The binder covers a patch of its target built around a helix rich in aromatic side chains, bordered by loops and strands that carry a mix of charged, polar and hydrophobic groups. The target is a PARP12-like protein mono-ADP-ribosyltransferase from Schistocerca, possibly just one domain of it, and the binder is a nanobody of 113 residues.

Target sequence: MAVILQEHWKCSDTAMEELALRHLPPSWTDTSSNEVEVAVGDISVHMPHDLQVTSVVKVVNPYLWCCYQLKKAEYVNRYGSAKEMTLYHATSRDNMESIITNNLNWRCSERVRYGQGISFSPSTTYANFYSKYNFDYKWKNRTDMAMIVATVLVNNTAEGNNTNIVPPTGSDTTIGDHYQVYVKHCDNEFYPEYIIYYKIYIDDNF

Starting nanobody: QVQLVESGGGLVQPGRSLRLSCAASGYDDTIFYAAWYRQAPGKQRELVASILIDGSTNYADSVKGRFTISRDNGKNTVYLQMNSLKPEDTAVYYCNVNFEEYWGQGTQVTVSS

Backbone model:
Amino acid sequence: MAVILQEHWKCSDTAMEELALRHLPPSWTDTSSNEVEVAVGDISVHMPHDLQVTSVVKVVNPYLWCCYQLKKAEYVNRYGSAKEMTLYHATSRDNMESIITNNLNWRCSERVRYGQGISFSPSTTYANFYSKYNFDYKWKNRTDMAMIVATVLVNNTAEGNNTNIVPPTGSDTTIGDHYQVYVKHCDNEFYPEYIIYYKIYIDDNF
Amino acid sequence: QVQLVESGGGLVQPGRSLRLSCAASGYDDTIFYAAWYRQAPGKQRELVASILIDGSTNYADSVKGRFTISRDNGKNTVYLQMNSLKPEDTAVYYCNVNFEEYWGQGTQVTVSS
Repeated sequence: MAVILQEHWKCSDTAMEELALRHLPPSWTDTSSNEVEVAVGDISVHMPHDLQVTSVVKVVNPYLWCCYQLKKAEYVNRYGSAKEMTLYHATSRDNMESIITNNLNWRCSERVRYGQGISFSPSTTYANFYSKYNFDYKWKNRTDMAMIVATVLVNNTAEGNNTNIVPPTGSDTTIGDHYQVYVKHCDNEFYPEYIIYYKIYIDDNF
Repeated sequence: QVQLVESGGGLVQPGRSLRLSCAASGYDDTIFYAAWYRQAPGKQRELVASILIDGSTNYADSVKGRFTISRDNGKNTVYLQMNSLKPEDTAVYYCNVNFEEYWGQGTQVTVSS
């Protein structure tokens, strides 16, 4: 298993860079690799053997982080608190450059079973098989997969269906398959913390 | 063309058991996800139980502890064991595999004294 420690996005505007630095977690300015090594250990526990991890990348994008933090502050103002979940989203490796730069984009989503948005799961196995990419291309022996480990704002949920363009009134998130799917309909309510590059290997002995 | 055929429904008294079966004929991919849904008259179709290829299961709160979803390894058959049936379990039961958009005719379960 290869580990790629960090991919850094750099702001080209000095004023924006200085503003972003005032709001960054202290660990982002630390060049130590210990945080990534701990994360790789945690990720290995959450990725079953059939989803073989080949590398892990930490996403450091001050612009996306600040957008997320602003939305989180809006949640605190709206709800009195902001609740965060670690959730997973699987897709093609080919999408990662765009996601690192622009975040996940619900406008590109084609799977709408529980609402028109970005679908996440608390289960890596579920996320992998729910992925439209795997559904369309048959999932066996894929070597080009990526799993996003995201921090996601989830305060109030409602059951979703394929007609939801926005969450029901009073909710910020639709859910499906008894909390195996969480759908986010608004931009910047999630931050892609890590990318897990992996391949799918399923033993046919069953 | 893939066909889903549900069977095992019937009219039973409260407290009794039924075992539903779903055969996925013409389906030649590995089943990595299977689920049972139900729909009562005038209501939306709702999830009852689901199972992933790794054996993990998920149940609606209303059936947890009473229903068990299972599948036969190496066969395209999915089961729902329904114990301690209640009148509110009355519905047409449908199976779904691999998040496909097609459905079978379903099998009627009626729980009535």

Every structure here is predicted, and every verdict on binding is computed from those structures rather than measured. Residues are numbered sequentially along each chain, not by an antibody scheme. Each step mutates the nanobody, working from the best design so far.

At the start, the nanobody's Phe32 and Tyr33 in CDR1, Leu52 and Ile53 in CDR2 and Phe99 in CDR3 lie against the target helix, which presents Thr125, Tyr126, Phe129 and Tyr130. The far end of CDR2 meets a target loop bearing Asp177 and His178.

Step 1. Under p.Phe32Tyr and p.Asn58Ser, the predicted affinity moves upward, and both mutations are carried forward. In CDR1, Phe32 touches the target's Phe129 and Trp139, while Tyr32 keeps only Phe129. In CDR2, Asn58 hydrogen-bonds to the target backbone at Asp177 and His178, while the shorter Ser58 bonds to Gln180. The nanobody also shifts, bringing its Tyr33 onto Phe129 and letting its Ser50 bond to Gln180. With so much moving together, neither mutation can claim the gain alone.

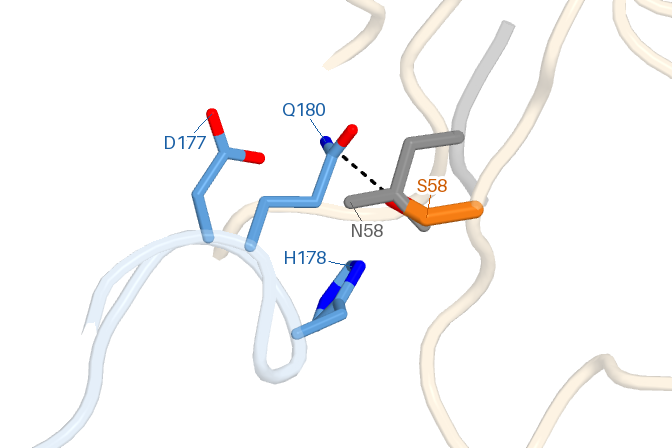
The p.Asn58Ser site with target Asp177, His178 and Gln180, showing the old side chain in gray, the new one in orange and target residues in blue. Here and below, any dashes link polar atoms that lie close in one sampled model; the description keeps to bonds found in a majority of the models.

Step 2. If p.Tyr32Val and p.Ile53Leu are applied, binding is expected to go down, so the pair is dropped. Val32 touches the target's Phe129 and Trp139, and Leu53 reaches Phe129 and Ile202 where Ile53 only grazes Thr125. But the pose changes, and the nanobody's Tyr33 and Asn98 both leave Phe129. New hydrophobic contacts at the mutated sites do not guarantee a better interface overall.

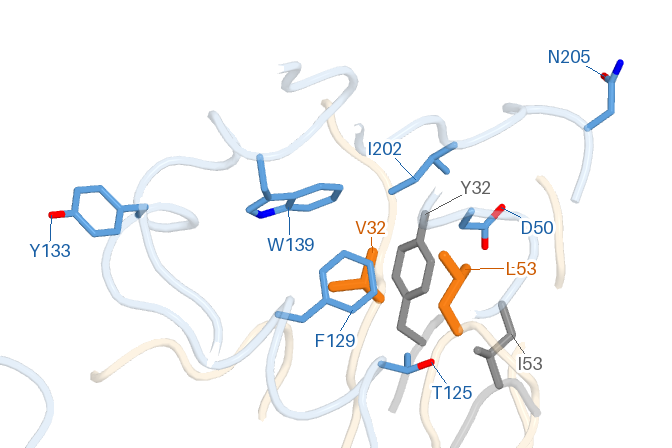
The p.Tyr32Val and p.Ile53Leu sites among target residues including Thr125, Phe129, Trp139 and Ile202.

Step 3. With p.Tyr33Ile, the binder is predicted to underperform the best design so far by a wide margin, and the mutation is discarded. Tyr33 lies against the target's Tyr126, Phe129 and Asp177 and hydrogen-bonds to Asp177. The variant has no reliable bound structure. Isoleucine lacks both the flat ring and the hydroxyl, so we infer that hydrophobicity alone is not enough here.

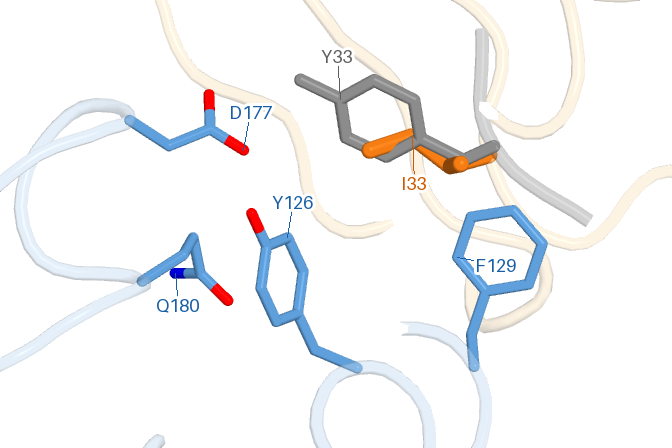
The p.Tyr33Ile site with target Tyr126, Phe129, Asp177 and Gln180.

Step 4. The variant with p.Leu52Tyr and p.Tyr59Arg is modelled as a much weaker binder and is set aside. Leu52 rests on the target's Thr125 and Tyr126, whereas Tyr59 only brushes His178. No trustworthy pose emerges after the change. A large ring may crowd the helix at position 52, though the new charge at 59 could also contribute.

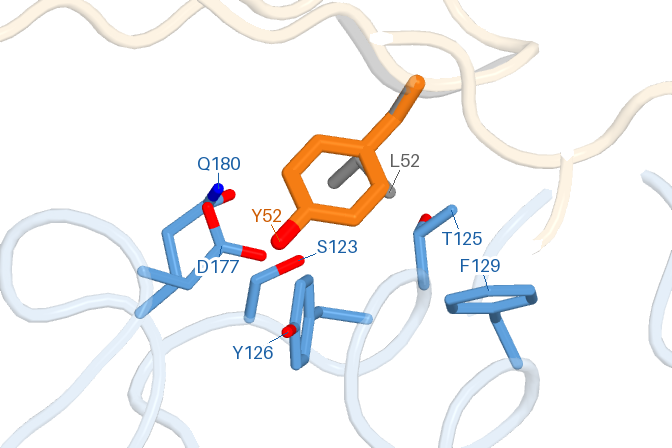
The p.Leu52Tyr site, with the variant laid onto the earlier design's pose, near target Thr125, Tyr126 and Phe129.

Step 5. Under p.Tyr32Phe and p.Leu52Phe, the computed affinity falls sharply, and neither is kept. Phe32 regains the target's Trp139, and Phe52 adds Phe129 to leucine's contacts with Thr125 and Tyr126. Yet the nanobody moves, and its Tyr33 loses Tyr126, Phe129 and the hydrogen bond to Asp177. A ring at 52 may displace Tyr33, which would fit step 4 too, but neither step changes 52 alone.

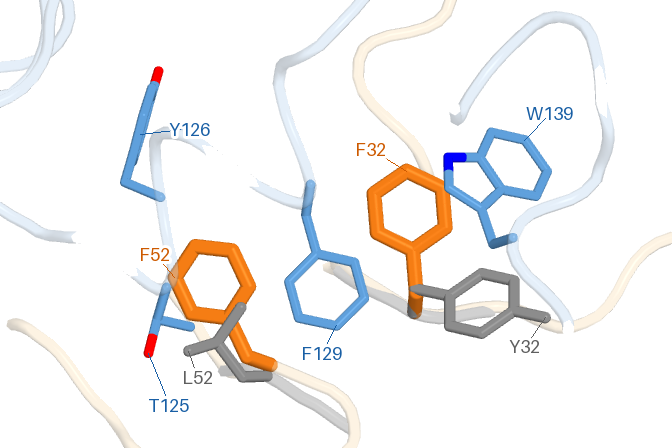
The p.Leu52Phe and p.Tyr32Phe sites, with the old binder laid onto the new pose, beside target Thr125, Tyr126, Phe129 and Trp139.

Step 6. If p.Ser50Thr is applied, predicted binding goes up, and this becomes the best design so far. In CDR2, Ser50 hydrogen-bonds to the target's Asp177 and Gln180. Thr50 keeps only the bond to Gln180, while the nanobody's Ser58 settles against His178. Threonine retains the hydroxyl and adds a methyl group, which plausibly fills space and steadies the side chain.

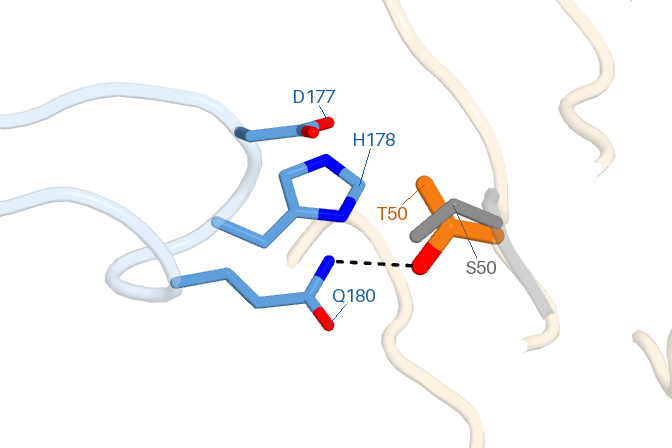
The p.Ser50Thr site with target Asp177, His178 and Gln180.

Step 7. Given p.Thr30Ile and p.Tyr59Asn, the binder is predicted to outperform the best design so far, and both are retained. Thr30 in CDR1 has no lasting contact, but Ile30 lies against the target's Lys140 and Ile202. A hydrophobic side chain suits both that isoleucine and the hydrocarbon stem of the lysine. Position 59 only skims His178 before and after. Ile30 is thus the likelier source of the gain, although it is not tested alone.

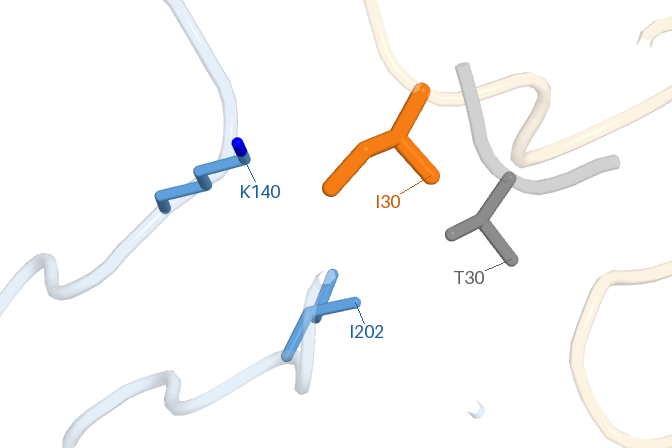
The p.Thr30Ile site with target Lys140 and Ile202.

Step 8. The variant with p.Ile30Tyr and p.Thr50Ile is computed to be a far weaker binder and is rejected. It cannot be placed on the target with confidence. Tyrosine puts a bulky ring where Ile30 fits against the target's Lys140 and Ile202, and Ile50 has no hydroxyl to offer Gln180. Either change could account for the loss.

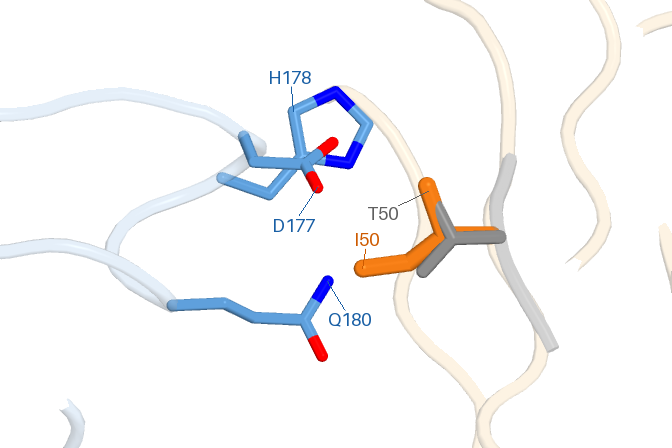
The p.Thr50Ile site, with the variant laid onto the earlier design's pose, beside target Asp177, His178 and Gln180.

Step 9. Under p.Phe99His, the predicted affinity hardly moves, so Phe99 stays. This CDR3 ring sits among the target's Arg113, Phe129, Tyr130 and Tyr133. Histidine keeps those contacts and adds a hydrogen bond to Asp177, along with a backbone bond to Arg113. The site seems to accept either ring, and the new bonds may only repay the cost of taking a polar group out of water.

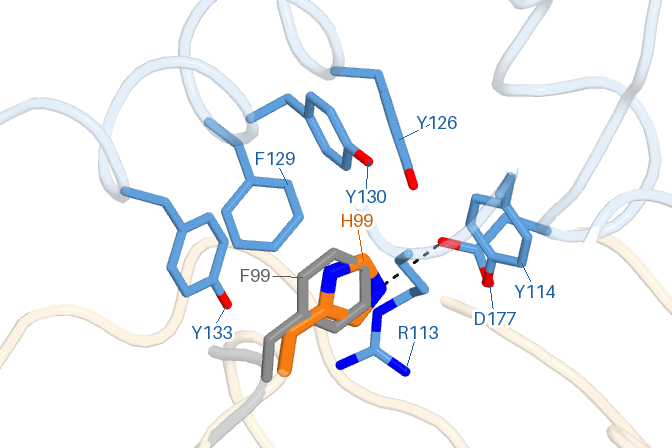
The p.Phe99His site among target residues including Arg113, Phe129, Tyr130, Tyr133 and Asp177.

Step 10. If p.Tyr33Ser and p.Ser58Gly are applied, binding is expected to drop steeply, and the pair is abandoned. No dependable complex is found. Serine at 33 has a hydroxyl, but lacks the ring that meets the target's Tyr126 and Phe129 and is probably too short to reach Asp177. Glycine at 58 removes a side chain that by now hydrogen-bonds to His178. Step 3 suggests that losing Tyr33 could be sufficient.

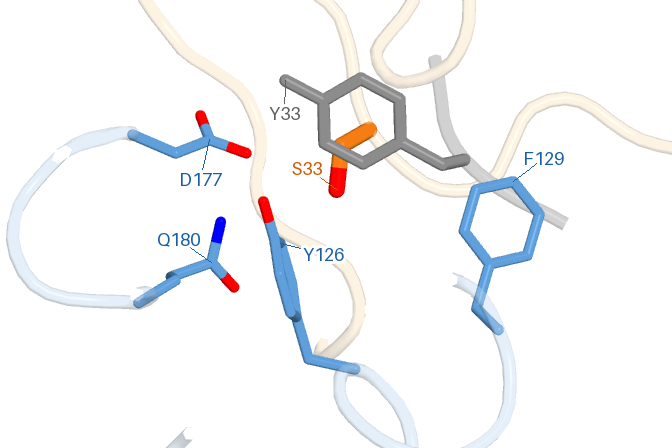
The p.Tyr33Ser site with target Tyr126, Phe129, Asp177 and Gln180.

Step 11. With p.Ile30Gly and p.Tyr33Ile, the modelled binder falls far short of the best design so far, which stands. Again the pose is unresolved. Glycine has no side chain to lay against the target's Lys140 and Ile202, and Ile33 cannot bond to Asp177. Since p.Tyr33Ile is already very damaging alone, we learn little about position 30.

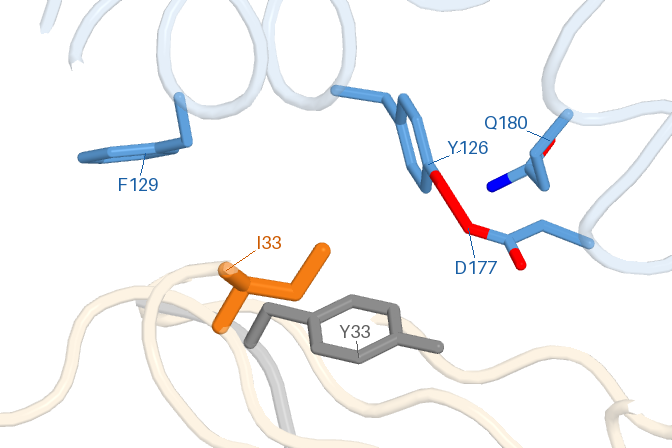
The p.Tyr33Ile site, shown with Tyr126, Phe129, Asp177 and Gln180 of the target.

Step 12. The p.Asn98Glu variant is predicted to be a much weaker binder and is not taken up. Asn98 in CDR3 rests on the target's Phe129. Glu98 leaves that ring and makes only glancing contact with Lys132 and Tyr133, while the nanobody's Ile30 loses Lys140. A longer, charged side chain probably sits poorly beside this aromatic surface, and no salt bridge to Lys132 forms to compensate.

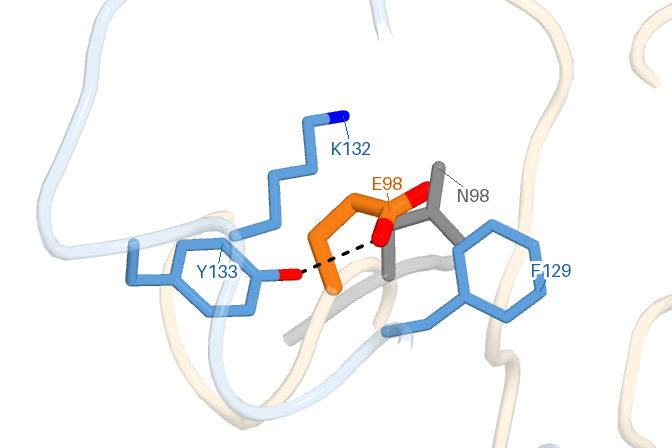
The p.Asn98Glu site with target Phe129, Lys132 and Tyr133.

Step 13. Under p.Tyr32Lys and p.Tyr33Ile, the computed affinity moves far downward, and both are discarded. Tyr32 is more deeply engaged in the best design so far than it is in step 1: it hydrogen-bonds to the target's Asp50 and Asn128 and nestles against Thr125, Phe129, Trp139 and Ile202. The variant, stripped of both rings, has no convincing pose. Lysine looks ill suited to these largely hydrophobic surroundings, but the accompanying Ile33 masks its effect.

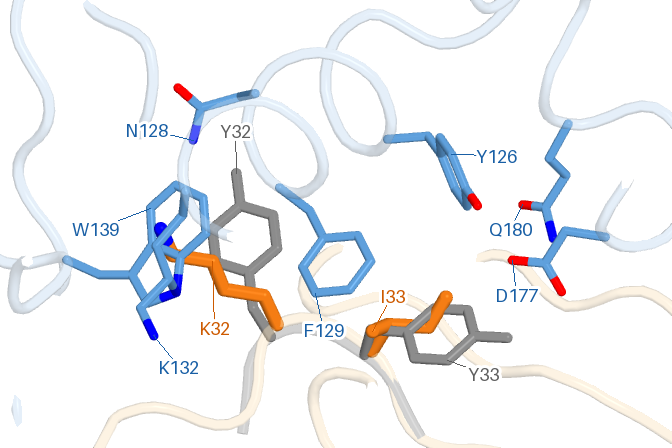
The p.Tyr32Lys and p.Tyr33Ile sites, with the variant laid onto the earlier design's pose, near target Tyr126, Asn128, Phe129, Trp139 and Asp177.

Step 14. If p.Asp28Ile and p.Ser58Thr are applied, predicted binding stays about flat, and the design is left as it is. Position 28 in CDR1 makes no persistent contact as either residue. Thr58 preserves serine's hydrogen bond to the target's His178 and also touches Gln180. The pose shifts, giving the nanobody's Asp29 a salt bridge to Lys140 but taking its Tyr33 and Asn98 off Phe129. Gains and losses appear to cancel.

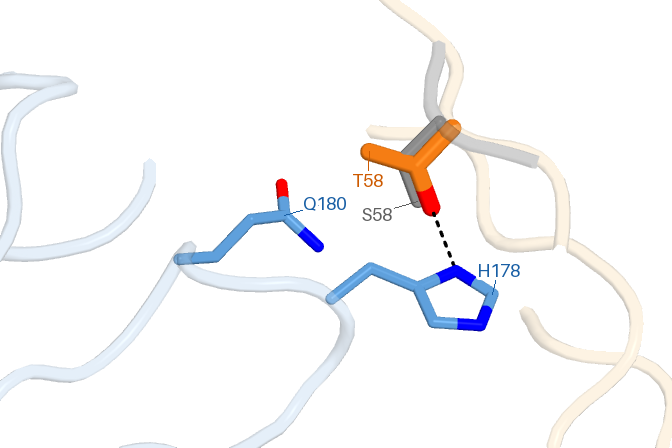
The p.Ser58Thr site with target His178 and Gln180.

Step 15. With p.Tyr32Leu, the binder is predicted to trail the best design so far by a long way, and the mutation is dropped. No credible bound arrangement is obtained. Leucine cannot make tyrosine's hydrogen bonds to the target's Asp50 and Asn128, nor present a flat face to Phe129 and Trp139. Because this mutation stands alone, it points directly to Tyr32, probably for both its ring and its hydroxyl.

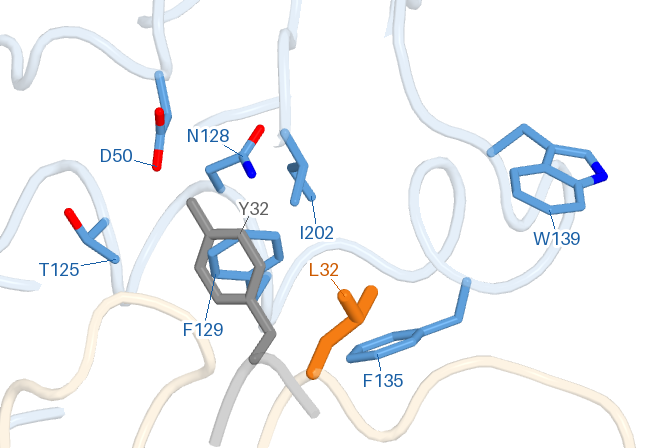
The p.Tyr32Leu site among target residues including Asp50, Asn128, Phe129, Trp139 and Ile202.

The best design overall comes from step 7 and carries p.Thr30Ile, p.Phe32Tyr, p.Ser50Thr, p.Asn58Ser and p.Tyr59Asn. It is predicted to bind far better than the starting nanobody, with a confidently modelled interface.

Final nanobody: QVQLVESGGGLVQPGRSLRLSCAASGYDDIIYYAAWYRQAPGKQRELVATILIDGSTSNADSVKGRFTISRDNGKNTVYLQMNSLKPEDTAVYYCNVNFEEYWGQGTQVTVSS

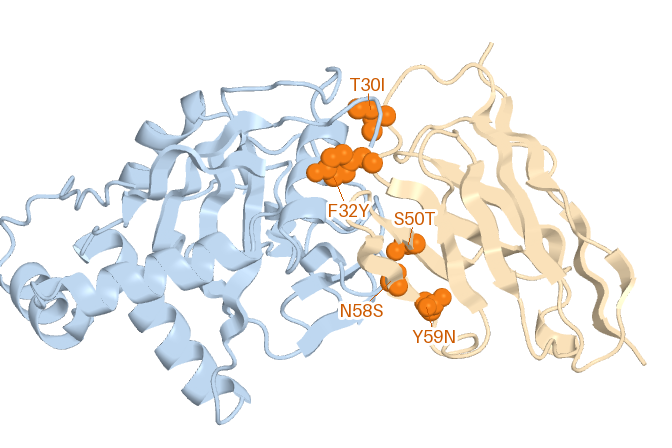
The whole final complex, with the target in pale blue, the binder in pale orange and side chains that differ from the start as orange spheres.

Against this target, the predictions favor tyrosines at nanobody positions 32 and 33, whose rings meet the helix around the target's Phe129 while their hydroxyls reach Asp50 and Asn128, and Asp177, respectively. Position 99 takes a ring, phenylalanine or histidine, against the target's Arg113, Tyr130 and Tyr133. Around this core, the models prefer aliphatic side chains, isoleucine at 30 for the target's Ile202 and leucine at 52 for Thr125 and Tyr126. They also favor small hydroxyl-bearing residues, threonine at 50 for the target's Gln180 and serine or threonine at 58 for His178.

The clearest changes to avoid, each predicted to be very costly alone, are leucine at 32, isoleucine at 33 and glutamate in place of the neutral Asn98. Aromatic rings at 30 or 52 and loss of the hydroxyl at 50 or 58 also look unfavorable, though that evidence comes only from paired mutations.